Substitutions in an antibody Fv against a DUF4258 protein

The target is a DUF4258 domain-containing protein from Bacteroidota: MLFEYSNHCLEQMHVRNISKQIIDSVMNKPDSIIYEKNKQQIYQKVTGQYLYRVFVNANRIPTLIKTVYKTSKISKYKTL

The starting Fv, with heavy chain (HC) and light chain (LC) each numbered sequentially: VH: EVQLVESGGGLVQPGGSLRLSCAASEFTVSEYSMSWVRQAPGKGLEWVSVISREGYAYYADSVKGRFTISRDNSKNTLYLQMNSLRAEDTGVYYCARLHDGAIEYWGQGTLVTVSS VL: DIQMTQSPSSLSASVGDRVTITCQASQDILELFNWYQQKPGKAPKLLIFDADSLATGVPSRFSASGSGTDFTFTISSLQPEDIATYYCHQEFSYPGTFGQGTRLEIK

Modelled complex:
């Protein structure tokens, strides 16, 4: 899957220590995808003790990754 | 116990330079994202800079081009080189260790006064 | 830059009172949001991270909630040692901006 990173997303990845390998894993084999208005999508995957949430803009070709974060509050998103 | 000890603050004239140091103990500086945060007298907190584990550095617009964050892993020390200092740079400068973006540990701060 | 607006700027309350402080972000910041306590003459201390999670060792009288743009911080029963300035902080994007602070005093 081909995608680009926004500068904002790269900053978050660097400061929060989120690797491109983790993002590839989430984008290729997500546990769930939330579809939002205006072709916004949230790819989610549990890896280790964290849920990774990847926010994408599918209006762009290639798909733009807008931001990413990880959370230990996995049960909050359990209905995924 | 994790400790962060800042030093190098002082009185300096506008246009001058200072280098702040932050000696870390009980952890390795290069294993964490590290930050500087400042507080002008009687004012709120202002983020200044962050350096990632890989060495990517980011700055507030107010200091970009004048300040440089760096570290010396052999001394386990974080630095802030401050050039072209202005009166509005006056404040207490805190060294900070980040955990997933939150500031988990703060130093006690070092005072920088920029005054003619 | 993301603007963080705290309310109120200062607050006076009695021991045992419920205290509420709010913070509003100028854009959606998800849950990437923290609360800090700064006692007079001291460095700040992390109280709440990820919008609603208590940091280690923080008493259970402290709580917080919110996501998106509106965030709330509560002390359920004010104690004398809670005299401090409280800051909200977004870590969604850099620069990671702080609210202007809420100074809390005991009547």
């Amino acid at each position: 899957m081909l995608f680009e990173y926004s500068n904002h997303c790269l900053e978050q990845m660097h400061v929060r220590n989120i690797s491109k390998q983790i993002i590839d894993s989430v984008m290729n084999k997500p546990d769930s995808i939330i579809y939002e208005k205006n072709k916004q999508q949230i790819y989610q995957k549990v890896t280790g003790q964290y849920l990774y949430r990847v926010f994408v803009n599918a209006n762009r070709i290639p798909t733009l990754i807008k931001t990413v974060y990880k959370t230990s509050k996995i049960s909050k998103y359990k209905t995924l | 116990e994790v400790q962060l000890v800042e030093s190098g603050g002082g009185l300096v004239q506008p246009g001058g330079s200072l280098r702040l140091s932050c000696a870390a103990s009980e952890f390795t500086v290069s294993e964490y994202s590290m930050s500087w945060v400042r507080q002008a007298p009687g004012k709120g907190l202002e983020w200044v800079s962050v350096i990632s584990r890989e060495g990517y550095a980011y700055y507030a617009d107010s200091v970009k081009g004048r300040f440089t964050i760096s570290r010396d892993n052999s001394k386990n020390t974080l630095y802030l080189q401050m050039n072209s200092l202005r009166a509005e740079d006056t404040g207490v400068y805190y060294c900070a260790r980040l955990h997933d973006g939150a500031i988990e540990y703060w130093g006690q701060g070092t005072l920088v006064t920029v005054s003619s | 830059d993301i603007q963080m607006t705290q309310s109120p700027s200062s607050l006076s309350a009695s021991v045992g009172d419920r205290v509420t402080i709010t913070c509003q972000a100028s854009q959606d910041i998800l849950e990437l949001f923290n609360w800090y306590q700064q006692k007079p003459g001291k460095a700040p201390k992390l109280l709440i991270f990820d919008a609603d999670s208590l940091a280690t060792g923080v008493p259970s009288r402290f709580s917080a909630s919110g996501s998106g743009t509106d965030f709330t911080f509560t002390i359920s029963s004010l104690q004398p040692e809670d005299i401090a300035t409280y800051y909200c902080h977004q870590e969604f994007s850099y620069p990671g901006t702080f609210g202007q602070g809420t100074r809390l005093e005991i009547k």

Nothing here rests on measurement; every structure and every effect on binding is predicted.

Step 1 combines HC V50P and L98R with LC L30Y and E91D, and predicted affinity falls sharply. In the starting design, HC V50 in CDR-H2 rests on target V15, which HC L98 grazes. LC L30 lies against target F55 and Y69, and LC E91 forms a salt bridge with target R16. The variant cannot be placed reliably on the target, so no contacts point to a cause. The starting design remains the running best.

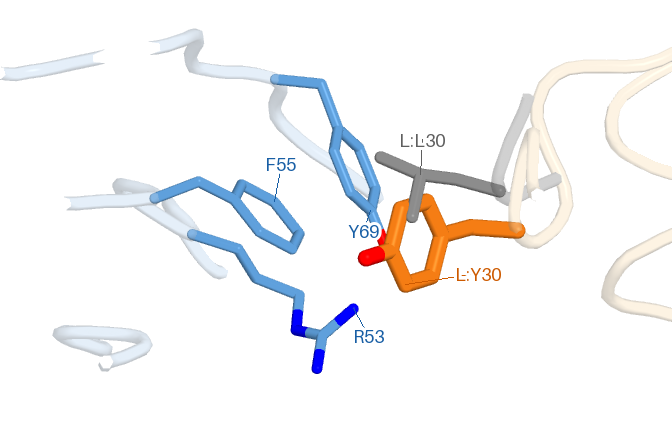
LC L30Y near target R53, F55 and Y69, with the old side chain gray, the new one orange and target residues blue. Dashes in these pictures mark polar contacts in a single prediction; some don't hold up in repeat predictions, and the text doesn't count them.

Step 2 makes LC D50E in CDR-L2, and predicted binding is stronger. The aspartate offers only a backbone hydrogen bond to target K73. Glutamate keeps it, packs against that lysine and hydrogen bonds to target T71, probably because its extra methylene extends its reach. The gain comes even though LC E31 loses its bonds to target K76 and Y77. This becomes the running best.

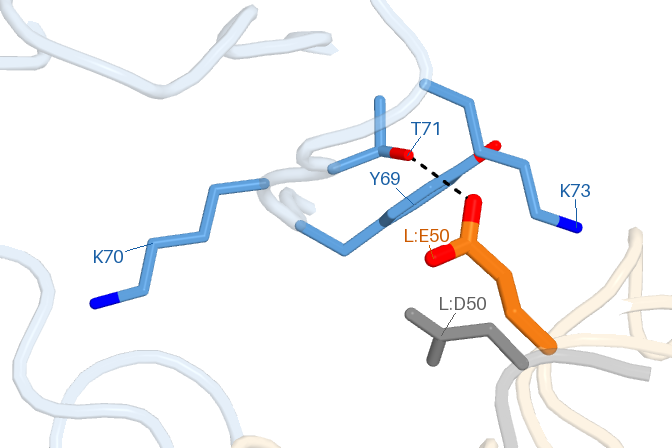
LC D50E with target Y69, K70, T71 and K73.

Step 3 introduces LC L30D, D52E, S93N and Y94W, giving a poorer predicted binder. LC D30 stays on target F55 and adds a salt bridge to target R53 and a hydrogen bond to target Y69, while LC E31 loses its own bond to that tyrosine. LC E52 preserves the salt bridges to target K73 and K76, LC N93 stays peripheral, and LC W94 gives up the tyrosine's packing on target V15. The new polar contacts may not repay what is lost, and the set is dropped.

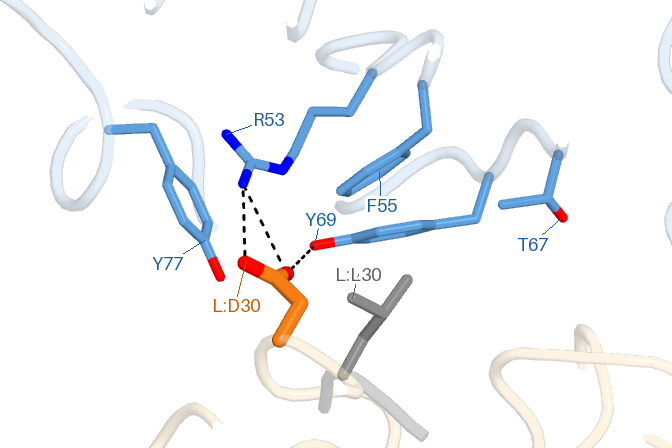
LC L30D with target R53, F55 and Y69.

Step 4 pairs HC L98Y with LC Y94N, and predicted affinity is about unchanged. HC Y98 loses the leucine's faint contact with target V15, and LC N94 only brushes the valine that tyrosine packed against. HC D100 meanwhile trades target R16 and K70 for target Y50. An aromatic ring at LC 94 seems dispensable in this combination, but neither substitution is kept.

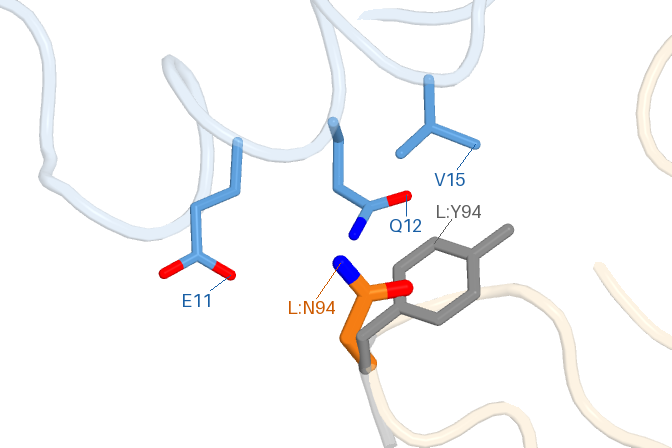
LC Y94N beside target E11, Q12 and V15.

With HC Y56R and LC L30Y, step 5 is predicted to bind more weakly. HC R56 retains packing on target H14 and adds a hydrogen bond to it, while LC Y30 covers target Y69 as well as F55. Elsewhere, HC D100 and LC L32 lose contacts with target R16, and LC E50 loses its backbone bond to target K73. The local gains may come at the cost of the overall fit. The running best stands.

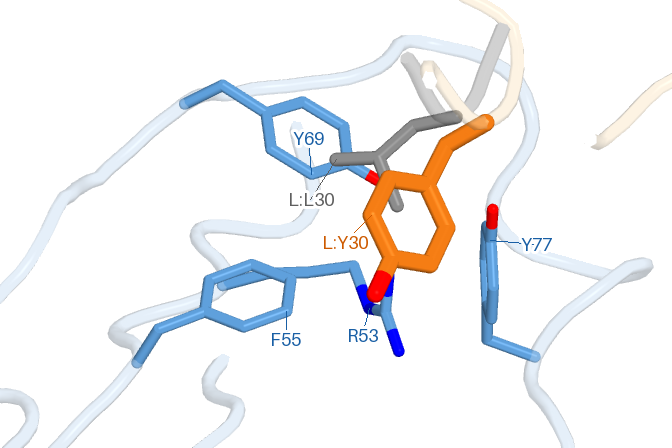
LC L30Y near target R53, F55, Y69 and Y77, with the old binder laid onto the new pose.

Step 6 tries HC R53F with LC E50K, D52L and S93Y. Predicted binding is far weaker, and no dependable complex emerges. In the running best, HC R53 leans on target N17, LC E50 engages target T71 and K73, and LC D52 pairs with target K73 and K76. Removing both acids and placing a lysine by these lysines plausibly turns attraction into repulsion, though the other substitutions may contribute. All are discarded.

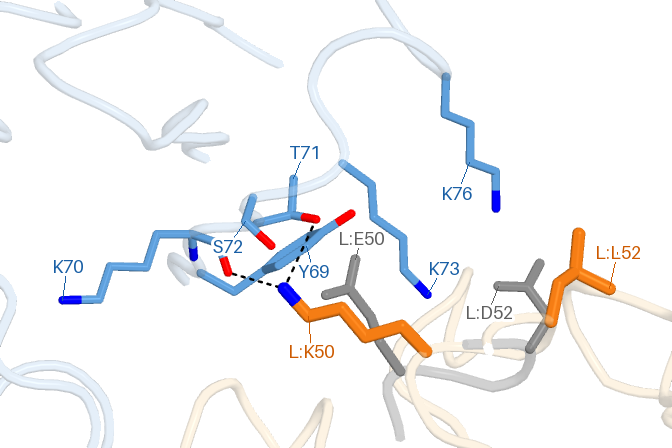
LC E50K and D52L with target T71, K73 and K76.

Step 7 makes LC E31I, F49Y, F92N and S93G, and predicted affinity falls. In CDR-L1, LC E31 has a salt bridge to target R53 and a hydrogen bond to target Y69; isoleucine can only pack on the tyrosine. In CDR-L3, LC N92 keeps the backbone bonds to target H8 and Q12 but lacks the phenylalanine's packing on the histidine. LC 49, in the framework, and LC 93 make little contact either way, so the losses at LC 31 and 92 are the likelier causes. The set is not kept.

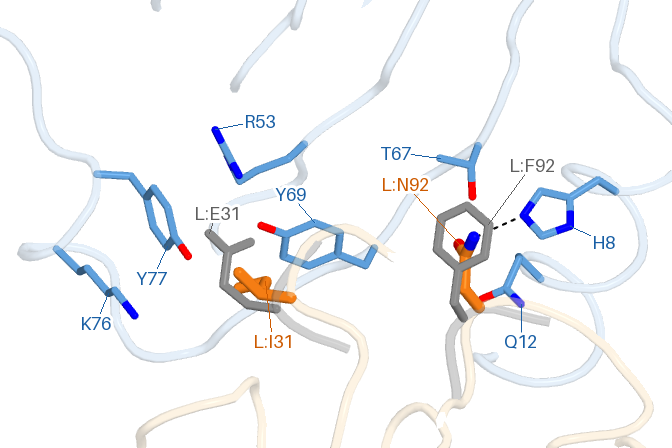
LC F92N and E31I with target H8, Q12, R53 and Y69.

Step 8, LC S53D with E91D, yields a better predicted binder. LC 53 exchanges a hydrogen bond to target K73 for packing against it, and LC E50 gains a salt bridge to the same lysine. LC D91, though shorter than glutamate, keeps both the salt bridge and the backbone bond to target R16. Extra negative charge near the lysine is a plausible benefit, but the two effects cannot be separated. Both substitutions enter the running best.

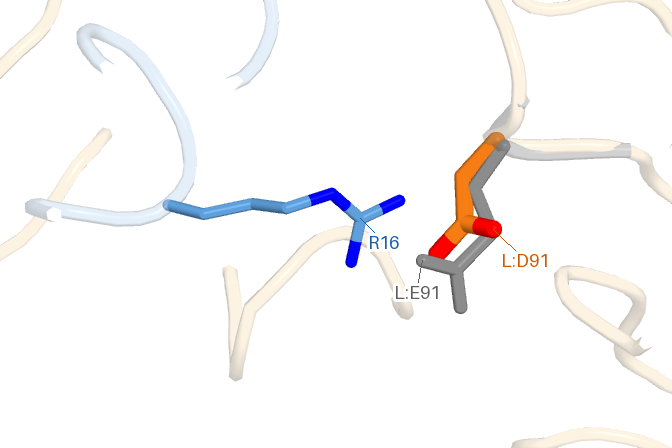
LC E91D beside target R16.

Step 9 is HC Y56F alone, which is predicted to be harmless but brings no clear gain. Either ring packs on target H14, suggesting that the hydroxyl does little at this CDR-H2 position. The running best keeps tyrosine.

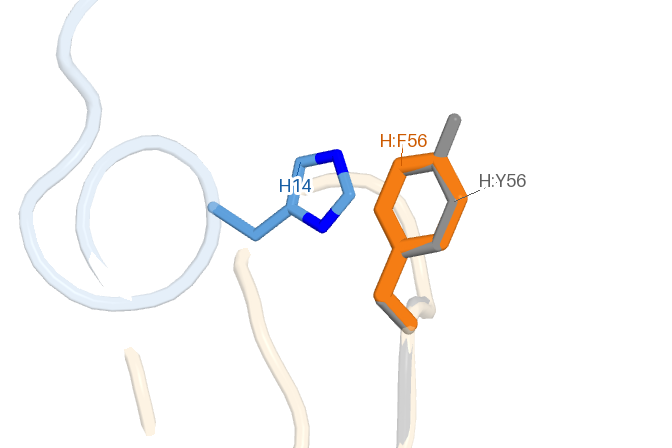
HC Y56F beside target H14.

Step 10 joins HC Y58R to LC L30N, F49Y and D91I, and the variant is predicted to bind far more weakly. Its position on the target is uncertain, leaving only the old contacts to interpret. HC Y58 packs on target E11 and V15 and hydrogen bonds to target H14, LC L30 covers target F55 and Y69, and LC D91 makes a salt bridge to target R16 that isoleucine cannot form. Disturbing any of these could matter. Nothing carries forward.

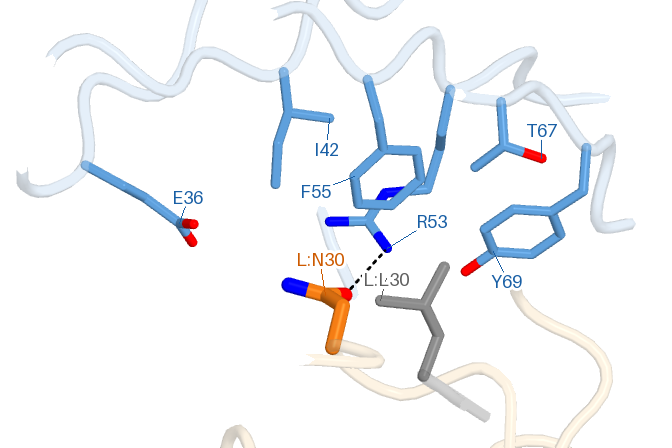
LC L30N with target R53, F55, T67 and Y69.

In step 11, the single substitution HC S52I is predicted to be very harmful. The serine, in CDR-H2, sits against target H14, and with isoleucine there is no trustworthy binding arrangement. A bulky, branched side chain probably does not fit so close to the target helix. Serine stays.

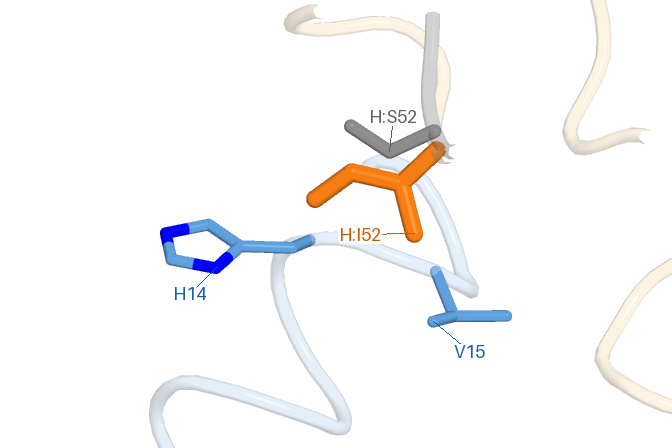
HC S52I near target H14 and V15, with the variant laid onto the earlier design's pose.

Step 12 brings HC Y56F and D100N together with LC S93G and Y94L, and predicted affinity rises. In CDR-H3, HC N100 gives up the salt bridge to target K70 but still packs on it and keeps the backbone bond to target R16. LC L94 packs on target E11 where tyrosine lay on target V15, and HC V50 and Y58 also come away from that valine. Contacts at HC 56 and LC 93 are unchanged. The contacts do not explain the gain, although the neutral step 9 suggests that HC Y56F is not its sole source. All four join the running best.

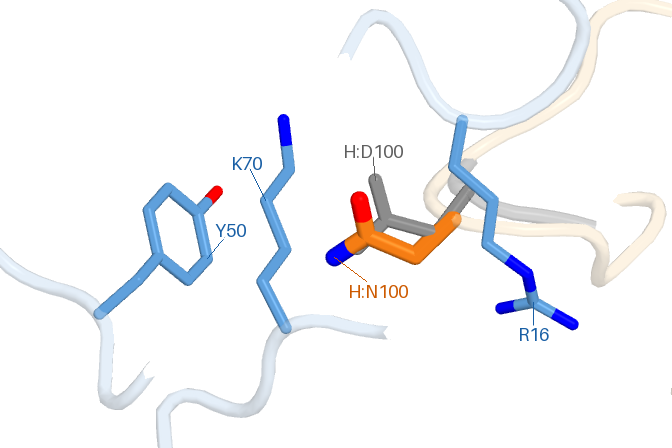
HC D100N with target R16, Y50 and K70.

Step 13 makes HC N100V, and predicted binding is weaker. Valine packs on target R16 and K70 but loses the backbone bond to the arginine, which also loses its salt bridge with LC D91 and its packing with LC L32. A new backbone bond from LC F92 apparently does not compensate. A small polar residue at HC 100 may help organize the contacts around target R16, and asparagine is retained.

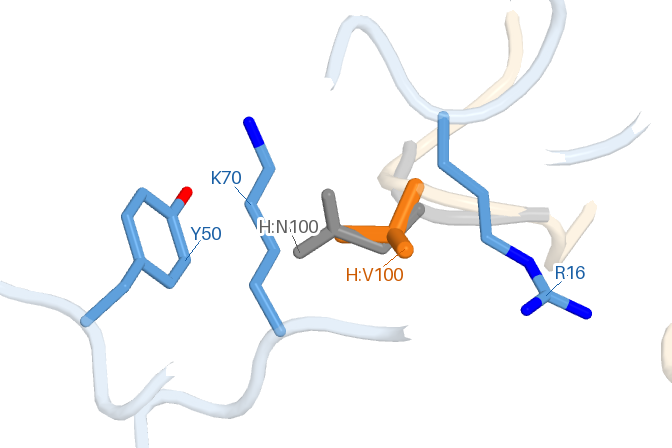
HC N100V with target R16, Y50 and K70.

Step 14 couples HC G101L with LC E50Q and is predicted to be harmful. HC L101 packs on target V15 and R16, where glycine only skims the arginine. LC Q50 still bonds to target T71 and reaches the backbone of target K70, but lets go of target K73. HC S52 also leaves target H14. Either the lost charge or the added bulk in CDR-H3 could be responsible, and both substitutions are dropped.

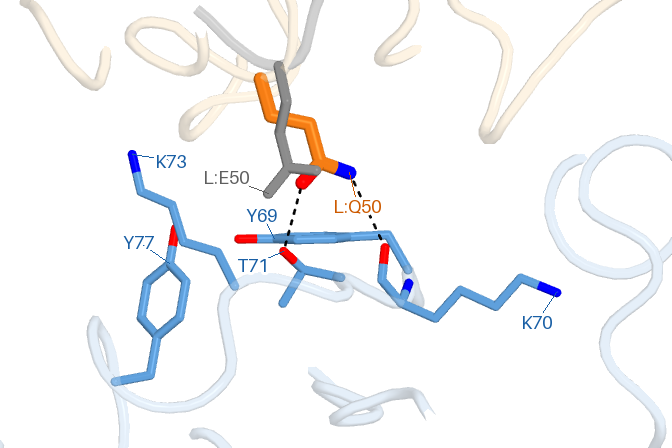
LC E50Q with target K70, T71 and K73.

Step 15 applies LC E50H, D52E, F92R and L94H, producing a much poorer predicted binder. Of the glutamate's contacts, LC H50 keeps only the backbone bond to target K73. LC R92 gains a hydrogen bond to target T67 but loses both packing and backbone bonding with target H8. LC 52 and 94 keep their partners, so the damage more likely comes from LC 50 and 92. The running best is unchanged.

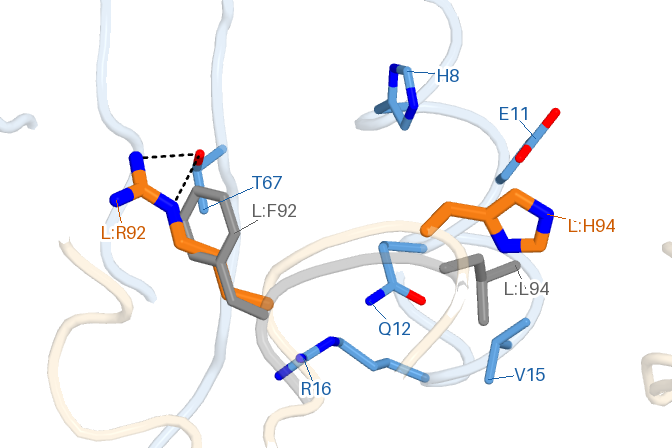
LC F92R and L94H with target H8, E11, Q12 and T67.

Step 16 tests HC H99R with LC L94F, and predicted affinity falls steeply. HC H99 lightly contacts target Y50, whereas arginine finds no lasting partner. LC F94 keeps the packing on target E11 and adds target V15. Farther off, LC E50 loses packing on target K73, and LC D52 its salt bridge to target K76. These modest changes hardly explain so large a fall, though added positive charge near a basic surface may contribute. Neither substitution is kept.

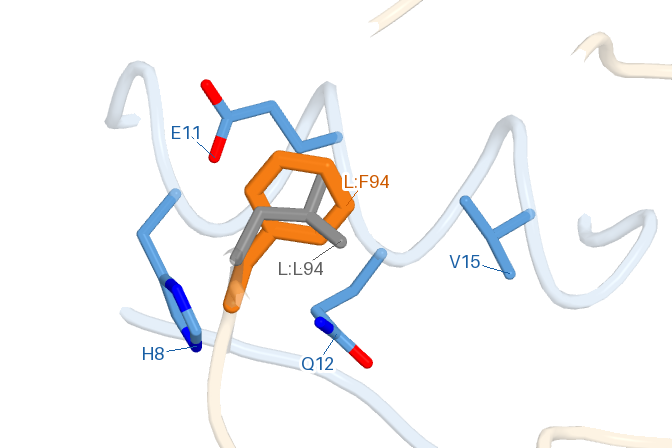
LC L94F with target H8, E11, Q12 and V15.

Step 17 makes HC F56P, and predicted binding stays about the same. Proline packs on target H14 as phenylalanine does, so this contact seems not to require an aromatic ring. The running best keeps phenylalanine.

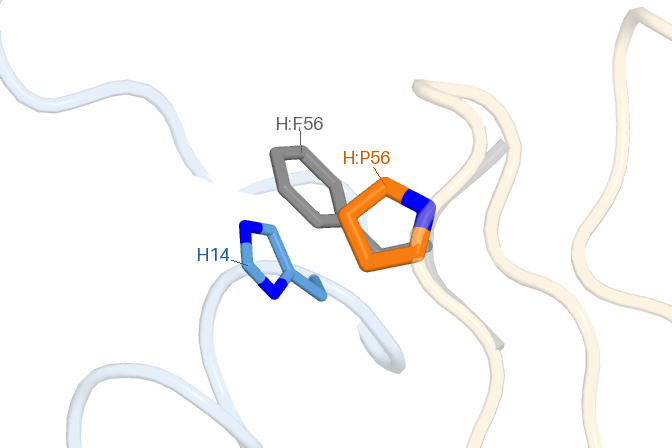
HC F56P beside target H14.

The best design overall comes from step 12 and is predicted to bind far more tightly than the start, with a confidently modelled interface. It carries HC Y56F and D100N, and LC D50E, S53D, E91D, S93G and Y94L.

Its sequence: VH: EVQLVESGGGLVQPGGSLRLSCAASEFTVSEYSMSWVRQAPGKGLEWVSVISREGFAYYADSVKGRFTISRDNSKNTLYLQMNSLRAEDTGVYYCARLHNGAIEYWGQGTLVTVSS VL: DIQMTQSPSSLSASVGDRVTITCQASQDILELFNWYQQKPGKAPKLLIFEADDLATGVPSRFSASGSGTDFTFTISSLQPEDIATYYCHQDFGLPGTFGQGTRLEIK

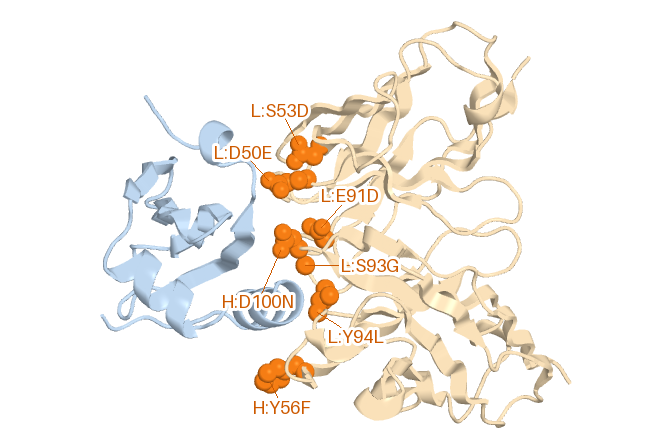
The whole final complex, with the target pale blue, the binder pale orange and side chains that differ from the start as orange spheres.

Against this target, the predictions favor an acidic light chain facing the basic residues. Glutamate at LC 50 reaches target T71 and K73 and is the only gain traced to a single substitution. Beside it, LC D52 pairs with target K73 and K76, and LC D53 with target K73. LC E31 meets target R53, and an acid at LC 91 holds target R16. Nonpolar packing completes this side, with LC L30 on target F55 and Y69, LC L32 on target R16 and Y69, and LC F92 on target H8.

On the heavy chain, the favored design has small residues against the target helix, HC S33 at the backbone of target V15 and HC S52 at target H14, while HC Y58 spans target E11 and H14. A small polar residue suits HC 100 and need not be charged. HC 56 accepts tyrosine, phenylalanine or proline, and LC 94 appears to allow some variety. The predictions argue against a bulky branched residue at HC 52 and valine at HC 100. Less certainly, since these came in combinations, they also argue against removing the light chain's interface acids, replacing LC F92 with a polar residue, or adding arginine or lysine to the binding loops.